Mutations in a minibinder against ribonuclease P protein Rpp30

The target is ribonuclease P protein Rpp30 from Sulfolobaceae.

Target sequence: MLIETCILNSALFNYLKKVGYDYFLSEDHLMGHRRISIEAKNSKSIVNFLKSNPKSLVFVKPLSVDALKYSIIDDKISGVILSIENIHIFKKTMLNLIREYEKPVEIQLRHLNSFVLRKFIIWSYKWISVPLISSCASSLGEIWPPLSKINLLVIHGADEEEAIDWIYFSPQRLISKYEHS

Starting binder: GLTRGEQDGKVAELLKELRAALKDAIALLKDPDASDASILAAVARFLQKFFNVNDFEDDNDYDDDDVFNEIQDIFDDLDKYVNPLYRRRAFR

Structure prediction before any mutation:
């Protein structure tokens, strides 16, 4: 079962199916399973958001070490978004914490950056046990077919077997871990 | 193990190698006659030099914000020449 873990526009569902996805998480909440992304400067804003008891898988893009640490530890957070804007806070102590809690970490190909991608690949061998590589597409041209994601990872230094595992199975580990909580 | 001054010196050497590999890769990316194979080989050499920096940082628990930012700048320079259409078209 192939899963696209982030779509901004669920009207893309026909093309997602055509390129090989059986399932998707959407942020427009019109089709598929629901996810919500929030940006957080501190843990307080995350705590306040969670008071609403969202019925979606919650992803946090932390903008401080405080927000990152909270997002790793709290099991109400389904994943942490890594990007060029926050990569500087992913120090070794935080990576060790990600590994300890097995917190999913997501990169979004809508915002593809080679440095972030290469660091993410390296970290996925040692610290990130549930790496997620999502399109986060809002239009047809932003969709990455599964084989395209695998090839992108291999060109950036991933072994093919690991790239296959990350694209085919890490999304299933996300769903299994957080749909049953 | 290494003192911090010795670590800084080794990192400076590795960054010099990374920049040299960047320069080689950019030269091929700018050359309209360069083969795809030569471009990919140069990019692969660049990524190996980056792995060497990362491996040293890991082995020595090396963590320096200025070095981190410099490496980001190196990748930003590479990205100026990596076509966004390449990311989308080459894998369709």
């Amino acid at each position: 079962m192939l899963i696209e873990t982030c779509i901004l526009n669920s009207a893309l569902f026909n093309y997602l199916k055509k390129v090989g996805y059986d399932y998707f998480l959407s942020e427009d909440h019109l089709m598929g399973h629901r996810r919500i992304s929030i940006e957080a400067k501190n843990s307080k804003s995350i705590v306040n958001f969670l008071k609403s008891n969202p019925k979606s898988l919650v992803f946090v893009k932390p903008l401080s070490v405080d927000a990152l640490k909270y997002s790793i530890i709290d099991d109400k957070i389904s994943g942490v978004i890594l990007s060029i804007e926050n990569i500087h806070i992913f120090k070794k102590t935080m990576l060790n914490l990600i590994r300890e809690y097995e917190k999913p970490v997501e990169i979004q190909l809508r915002h593809l950056n080679s440095f972030v991608l290469r660091k993410f690949i390296i970290w996925s061998y040692k610290w990130i046990s549930v790496p997620l590589i999502s399109s986060c597409a809002s239009s047809l041209g932003e969709i990455w077919p599964p084989l395209s994601k695998i090839n992108l990872l291999v060109i950036h230094g991933a072994d093919e077997e690991e790239a296959i595992d990350w694209i085919y199975f890490s999304p299933q580990r996300l769903i299994s871990k957080y749909e049953h909580s | 193990g290494l003192t911090r001054g010795e670590q800084d010196g080794k990192v400076a050497e590795l960054l010099k190698e990374l920049r040299a590999a960047l320069k080689d890769a950019i030269a091929l990316l700018k050359d309209p006659d360069a083969s795809d194979a030569s471009i990919l080989a140069a990019v692969a050499r660049f990524l190996q030099k980056f792995f060497n920096v990362n491996d040293f940082e890991d082995d020595n628990d090396y963590d320096d914000d200025d070095v981190f930012n410099e490496i980001q700048d190196i990748f930003d320079d590479l990205d100026k020449y990596v076509n966004p259409l390449y990311r989308r078209r080459a894998f369709r």

All structures here are computed models, so every effect on binding is a prediction rather than a measurement.

1. F75V, in helix 3 of the binder, is predicted to bind worse than the starting design. The mutation trades a large aromatic ring for a small branched side chain. Neither sequence can be placed on the target with confidence, so there are no contacts to explain the difference. The starting design remains the incumbent, meaning the best so far.

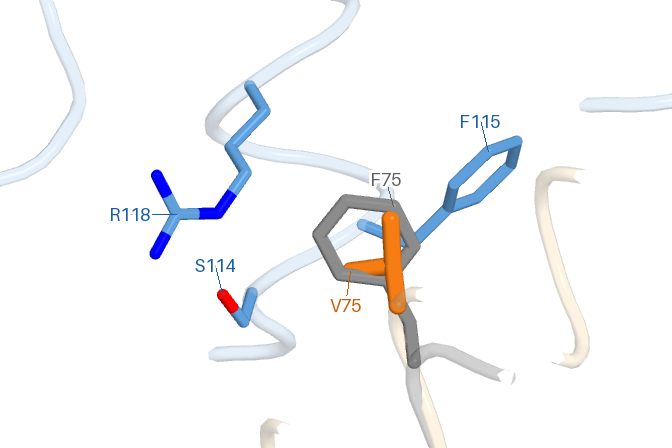
F75V near target S114, F115 and R118, with the old side chain in gray, the new one in orange and target residues in blue. Each close-up shows one of several predicted models, with close polar atoms joined by dashes; the text goes by what most predictions agree on, which may be fewer bonds.

2. F75I also underperforms the incumbent in silico and is dropped. Isoleucine has one more carbon than valine, but the binder still has no reliable placement. Both residues branch at the beta carbon and lack a ring, and either feature might matter here.

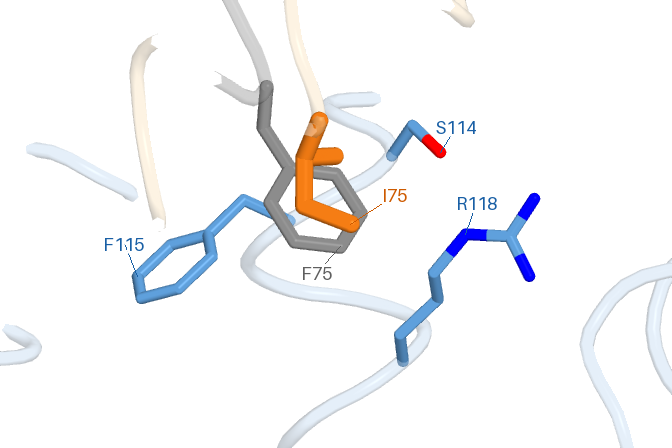
F75I with target S114, F115 and R118.

3. With D58W+D79L, the predicted effect is negative. Two acidic binder residues, one in helix 2 and one in helix 3, become hydrophobic, and the binding mode stays uncertain. Extra nonpolar surface at these two sites is not enough to settle it, and the loss cannot be assigned to either mutation. Neither is kept.

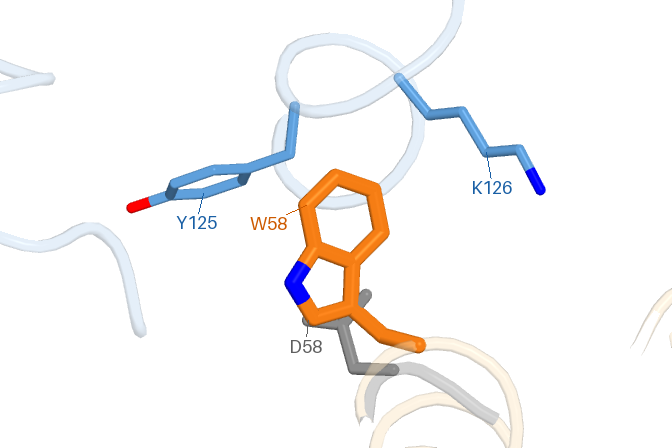
D58W near target Y125 and K126, with the old binder laid onto the new pose.

4. F51D, in helix 2, is predicted to strengthen binding greatly. The binder now takes a well-defined position, in which D51 forms a salt bridge with target R118. Phenylalanine could offer that arginine no countercharge, so the likely reading is that the new ion pair helps fix helix 2 in place. This variant becomes the incumbent.

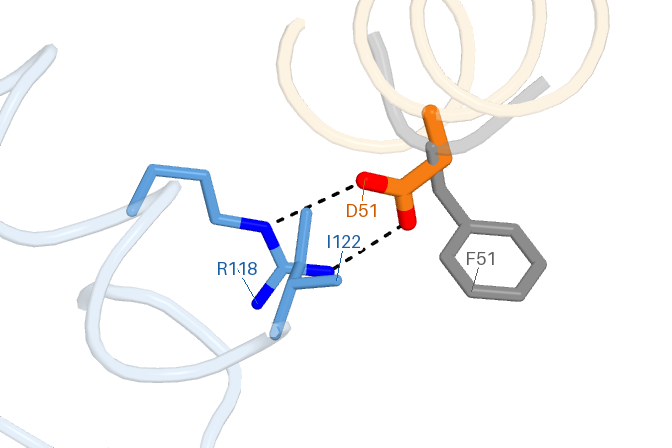
F51D with target R118 and I122.

5. F75E sends computed binding sharply down. In the incumbent, binder F75 rests against target S114, F115 and R118, whereas the glutamate variant loses its defined placement altogether. A nearby arginine is apparently not reason enough to install an acid: this spot seems to need a ring against target F115, and burying a carboxylate there would be costly. F75 stays.

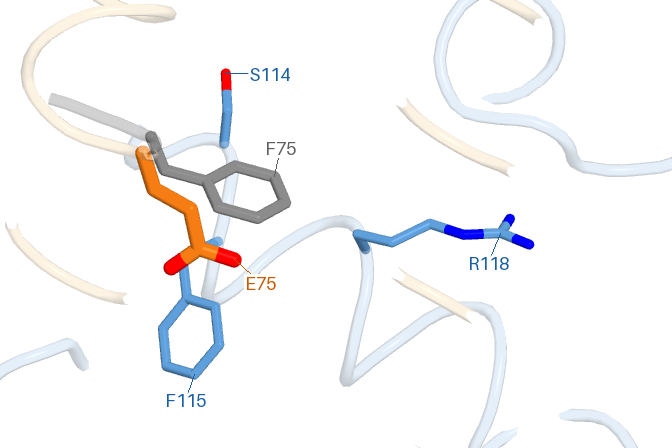
F75E near target S114, F115 and R118, with the variant laid onto the earlier design's pose.

6. N54D, in helix 2, leaves predicted binding essentially unchanged. Binder N54 hydrogen-bonds to target K119, and the similarly shaped aspartate turns that link into a salt bridge. The added attraction may be offset by the cost of pulling water away from the charged groups. The incumbent stands.

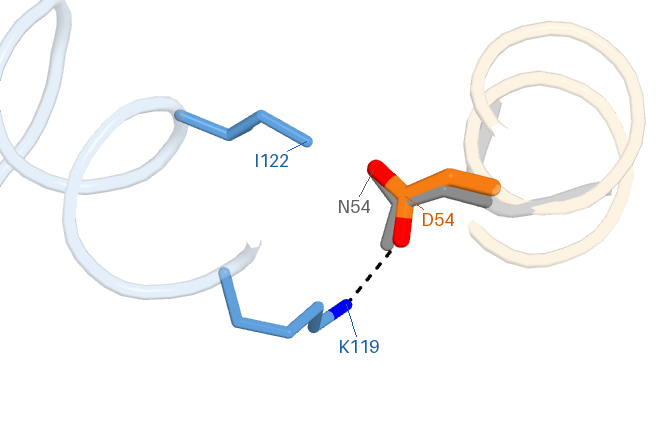
N54D with target K119 and I122.

7. R89Y, near the end of helix 3, outperforms the incumbent in silico by a wide margin. The arginine only grazes target I155, while the tyrosine lies against it, a broad ring being a natural partner for an aliphatic side chain. The neighbors engage too: binder A90 gains a backbone hydrogen bond to target N151 and contact with L152, and binder F91 meets target W144. The mutation seems to seat the whole end of the helix, and F51D+R89Y is the new incumbent.

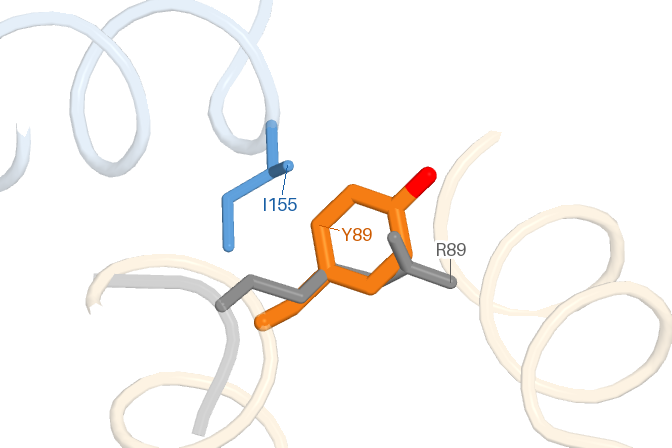
R89Y with target I155.

8. F75L is predicted to bind much worse. Leucine keeps the contacts with target S114 and F115 but loses the one with R118. Elsewhere, binder N54 touches target I122, and binder E57 and D58 form salt bridges with target K119 and K92, respectively, without making up the loss. Leucine is hydrophobic and comfortable in a helix, which suggests that the ring's shape and reach are what count. The variant is set aside.

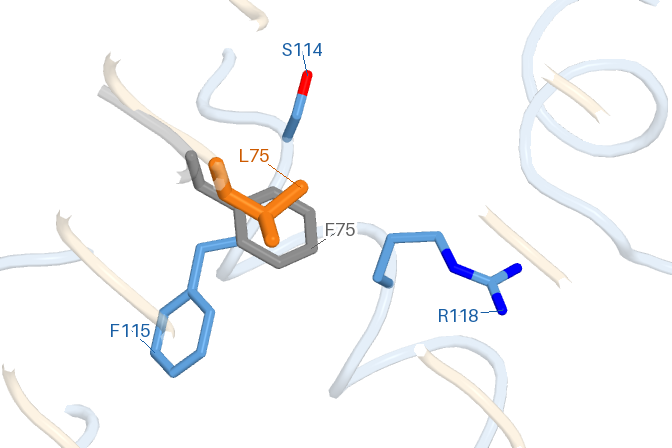
F75L with target S114, F115 and R118.

9. For N54Y+F75L, the predicted effect is strongly negative. The binder shifts on the target. Y54 gives up the hydrogen bond to target K119, bonds to the backbone of target I87 and F90, and nestles among I87, F115, K119 and W123. Binder L75 touches target I84 and F115, leaving S114 and R118.

The shift reaches along helix 2. Binder L47 moves from target H156 to F115, binder F50 loses target R118 and K119, binder D51 gains a salt bridge with target K119, and binder D58 meets target K91. These new contacts come at the expense of established ones. Since F75L alone already carries a large predicted penalty, the share due to N54Y is unclear. The incumbent is unchanged.

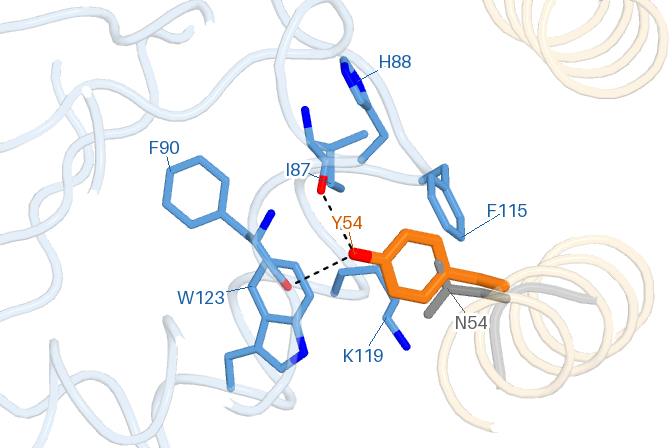
N54Y among target I87, H88, F90, F115, K119 and W123, with the old binder laid onto the new pose.

10. L47I+N54D performs about level with the incumbent in silico. In helix 2, I47 covers target R118 and H156 just as leucine does. Binder D54 again replaces the hydrogen bond to target K119 with a salt bridge and also touches I122, while binder D58 gains salt bridges with target K92 and K126. The extra ion pairs bring no net predicted benefit, perhaps because water competes well for them. Neither mutation is carried forward.

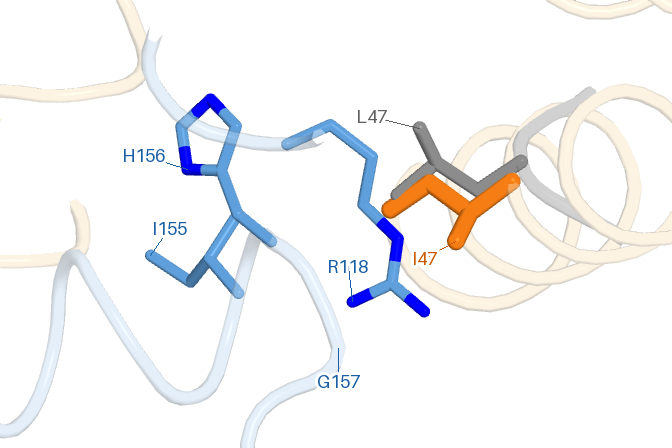
L47I with target R118, I155, H156 and G157.

11. F91V, at the end of helix 3, is predicted to weaken binding. The phenylalanine spreads across target W144, P145 and S148, where tryptophan and proline offer good surfaces for an aromatic ring. Valine is left with only a backbone hydrogen bond to S148, and binder A90 loses its backbone hydrogen bond to target N151. The ring probably both covers this patch and steadies the adjacent backbone, so F91 is retained.

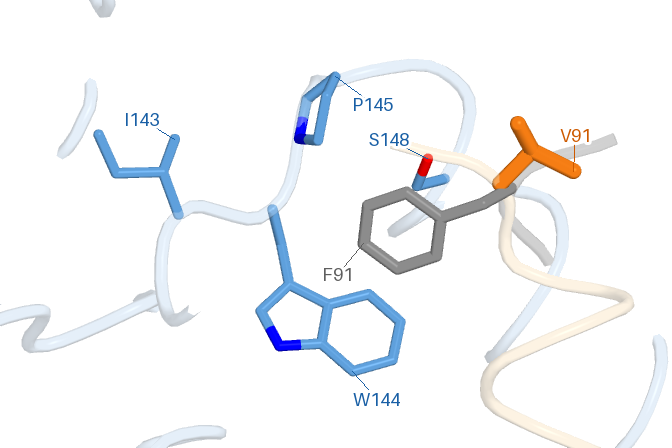
F91V with target I143, W144, P145 and S148.

12. Q72F+F75V, both in helix 3, takes computed binding down. Binder F72 keeps the glutamine's contact with target F115 and adds I84. Binder V75 touches target S114 and F115 but not R118, and binder D79 loses its hydrogen bond to the S114 backbone. Binder N54, E57 and D58 pick up the same contacts as in variant 8. The drop is smaller than with F75L, so the new ring may partly compensate, but Q72F is not tested alone. The incumbent holds.

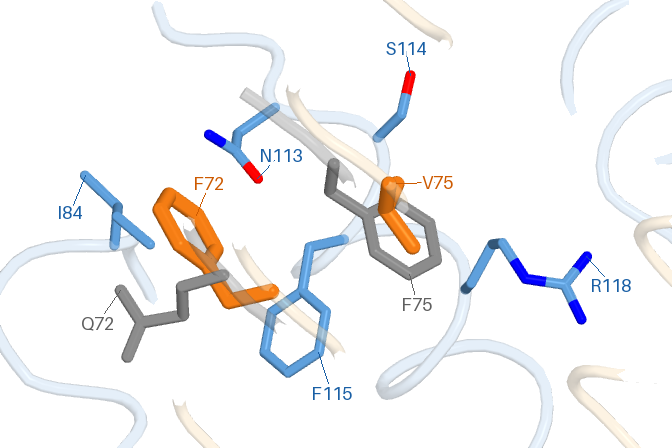
Q72F+F75V with target I84, N113, S114, F115 and R118.

13. L85F+Y86I, in helix 3, is predicted to bind better. Binder position 85 has no persistent contact with the target as either leucine or phenylalanine. Binder Y86 lies against target I155 and H156, and isoleucine keeps only H156. Binder F68 also loses target I87, and binder A90 loses target W144 and L152. The contacts therefore do not explain the gain, and neither mutation can be credited separately. Both join the incumbent.

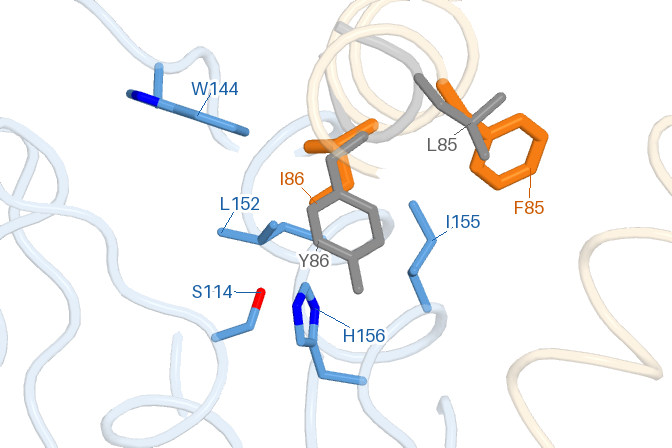
L85F+Y86I with target S114, W144, L152, I155 and H156.

14. With I86T, the predicted effect is about neutral. Threonine touches target I155 where isoleucine touches H156, and binder A90 gains contact with target S148. Position 86 thus seems to accept a smaller, more polar side chain. With nothing gained, I86 stays.

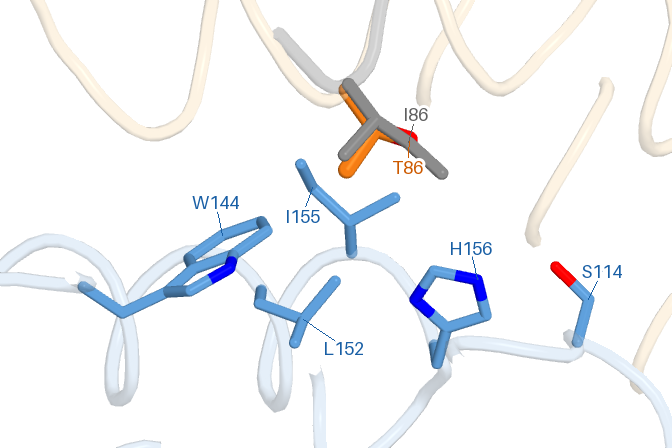
I86T with target S114, W144, L152, I155 and H156.

15. F75L, made on the updated incumbent, underperforms heavily in silico. Once more, leucine holds target S114 and F115 but misses R118. New contacts from binder N54, F68 and Q72 to target I122, I87 and I84, respectively, do not compensate. The preference for phenylalanine persists despite the changes farther along helix 3, and the mutation is dropped.

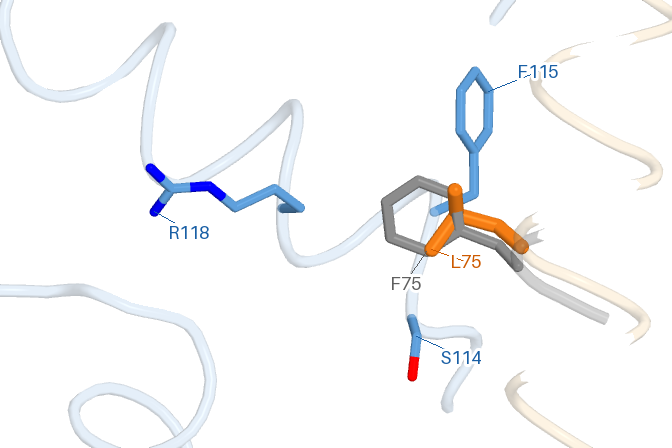
F75L beside target S114, F115 and R118.

The best design overall is variant 13, which carries F51D+L85F+Y86I+R89Y. It is predicted to bind far better than the start, and its interface is modeled with confidence.

Final binder: GLTRGEQDGKVAELLKELRAALKDAIALLKDPDASDASILAAVARFLQKFDNVNDFEDDNDYDDDDVFNEIQDIFDDLDKYVNPFIRRYAFR

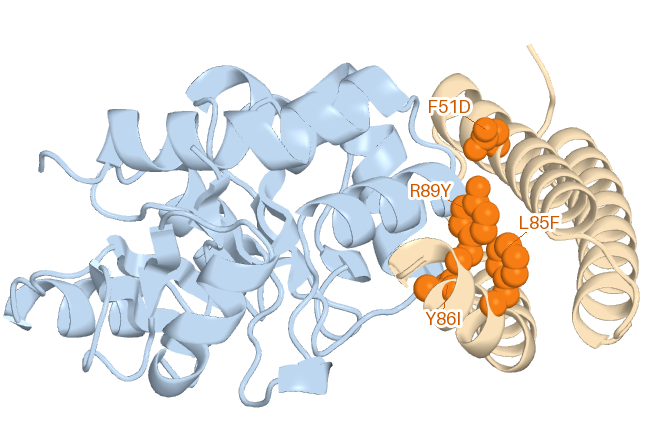
The whole final complex, with the target in pale blue, the binder in pale orange and side chains that differ from the start as orange spheres.

For this target, the predictions favor an acid and an aromatic ring working around target R118. Binder D51 supplies the salt bridge, and binder F75 spans target S114, F115 and R118. In the final model, binder F50, F68, I71 and Q72 also surround target F115, binder D79 hydrogen-bonds to target S114, and binder loop residues D61 and D63 pair with target K92 and K91. No variant isolates what these supporting residues contribute.

At the end of helix 3, the predictions favor two more aromatic side chains: binder Y89 on target I155, and binder F91 across target W144, P145 and S148. The binder pair F85 and I86 is also favored, for reasons the contacts leave open. There is some freedom elsewhere, with isoleucine or threonine at binder position 86, asparagine or aspartate at 54, and, at least alongside D54, isoleucine in place of leucine at 47.

The choices to avoid in the binder are phenylalanine at 51, aliphatic or acidic residues at 75, arginine at 89 and valine at 91. Extra salt bridges from binder positions 54 and 58 to target lysines bring no evident predicted gain, so the priority is to keep the acid at 51 and the rings at 75, 89 and 91.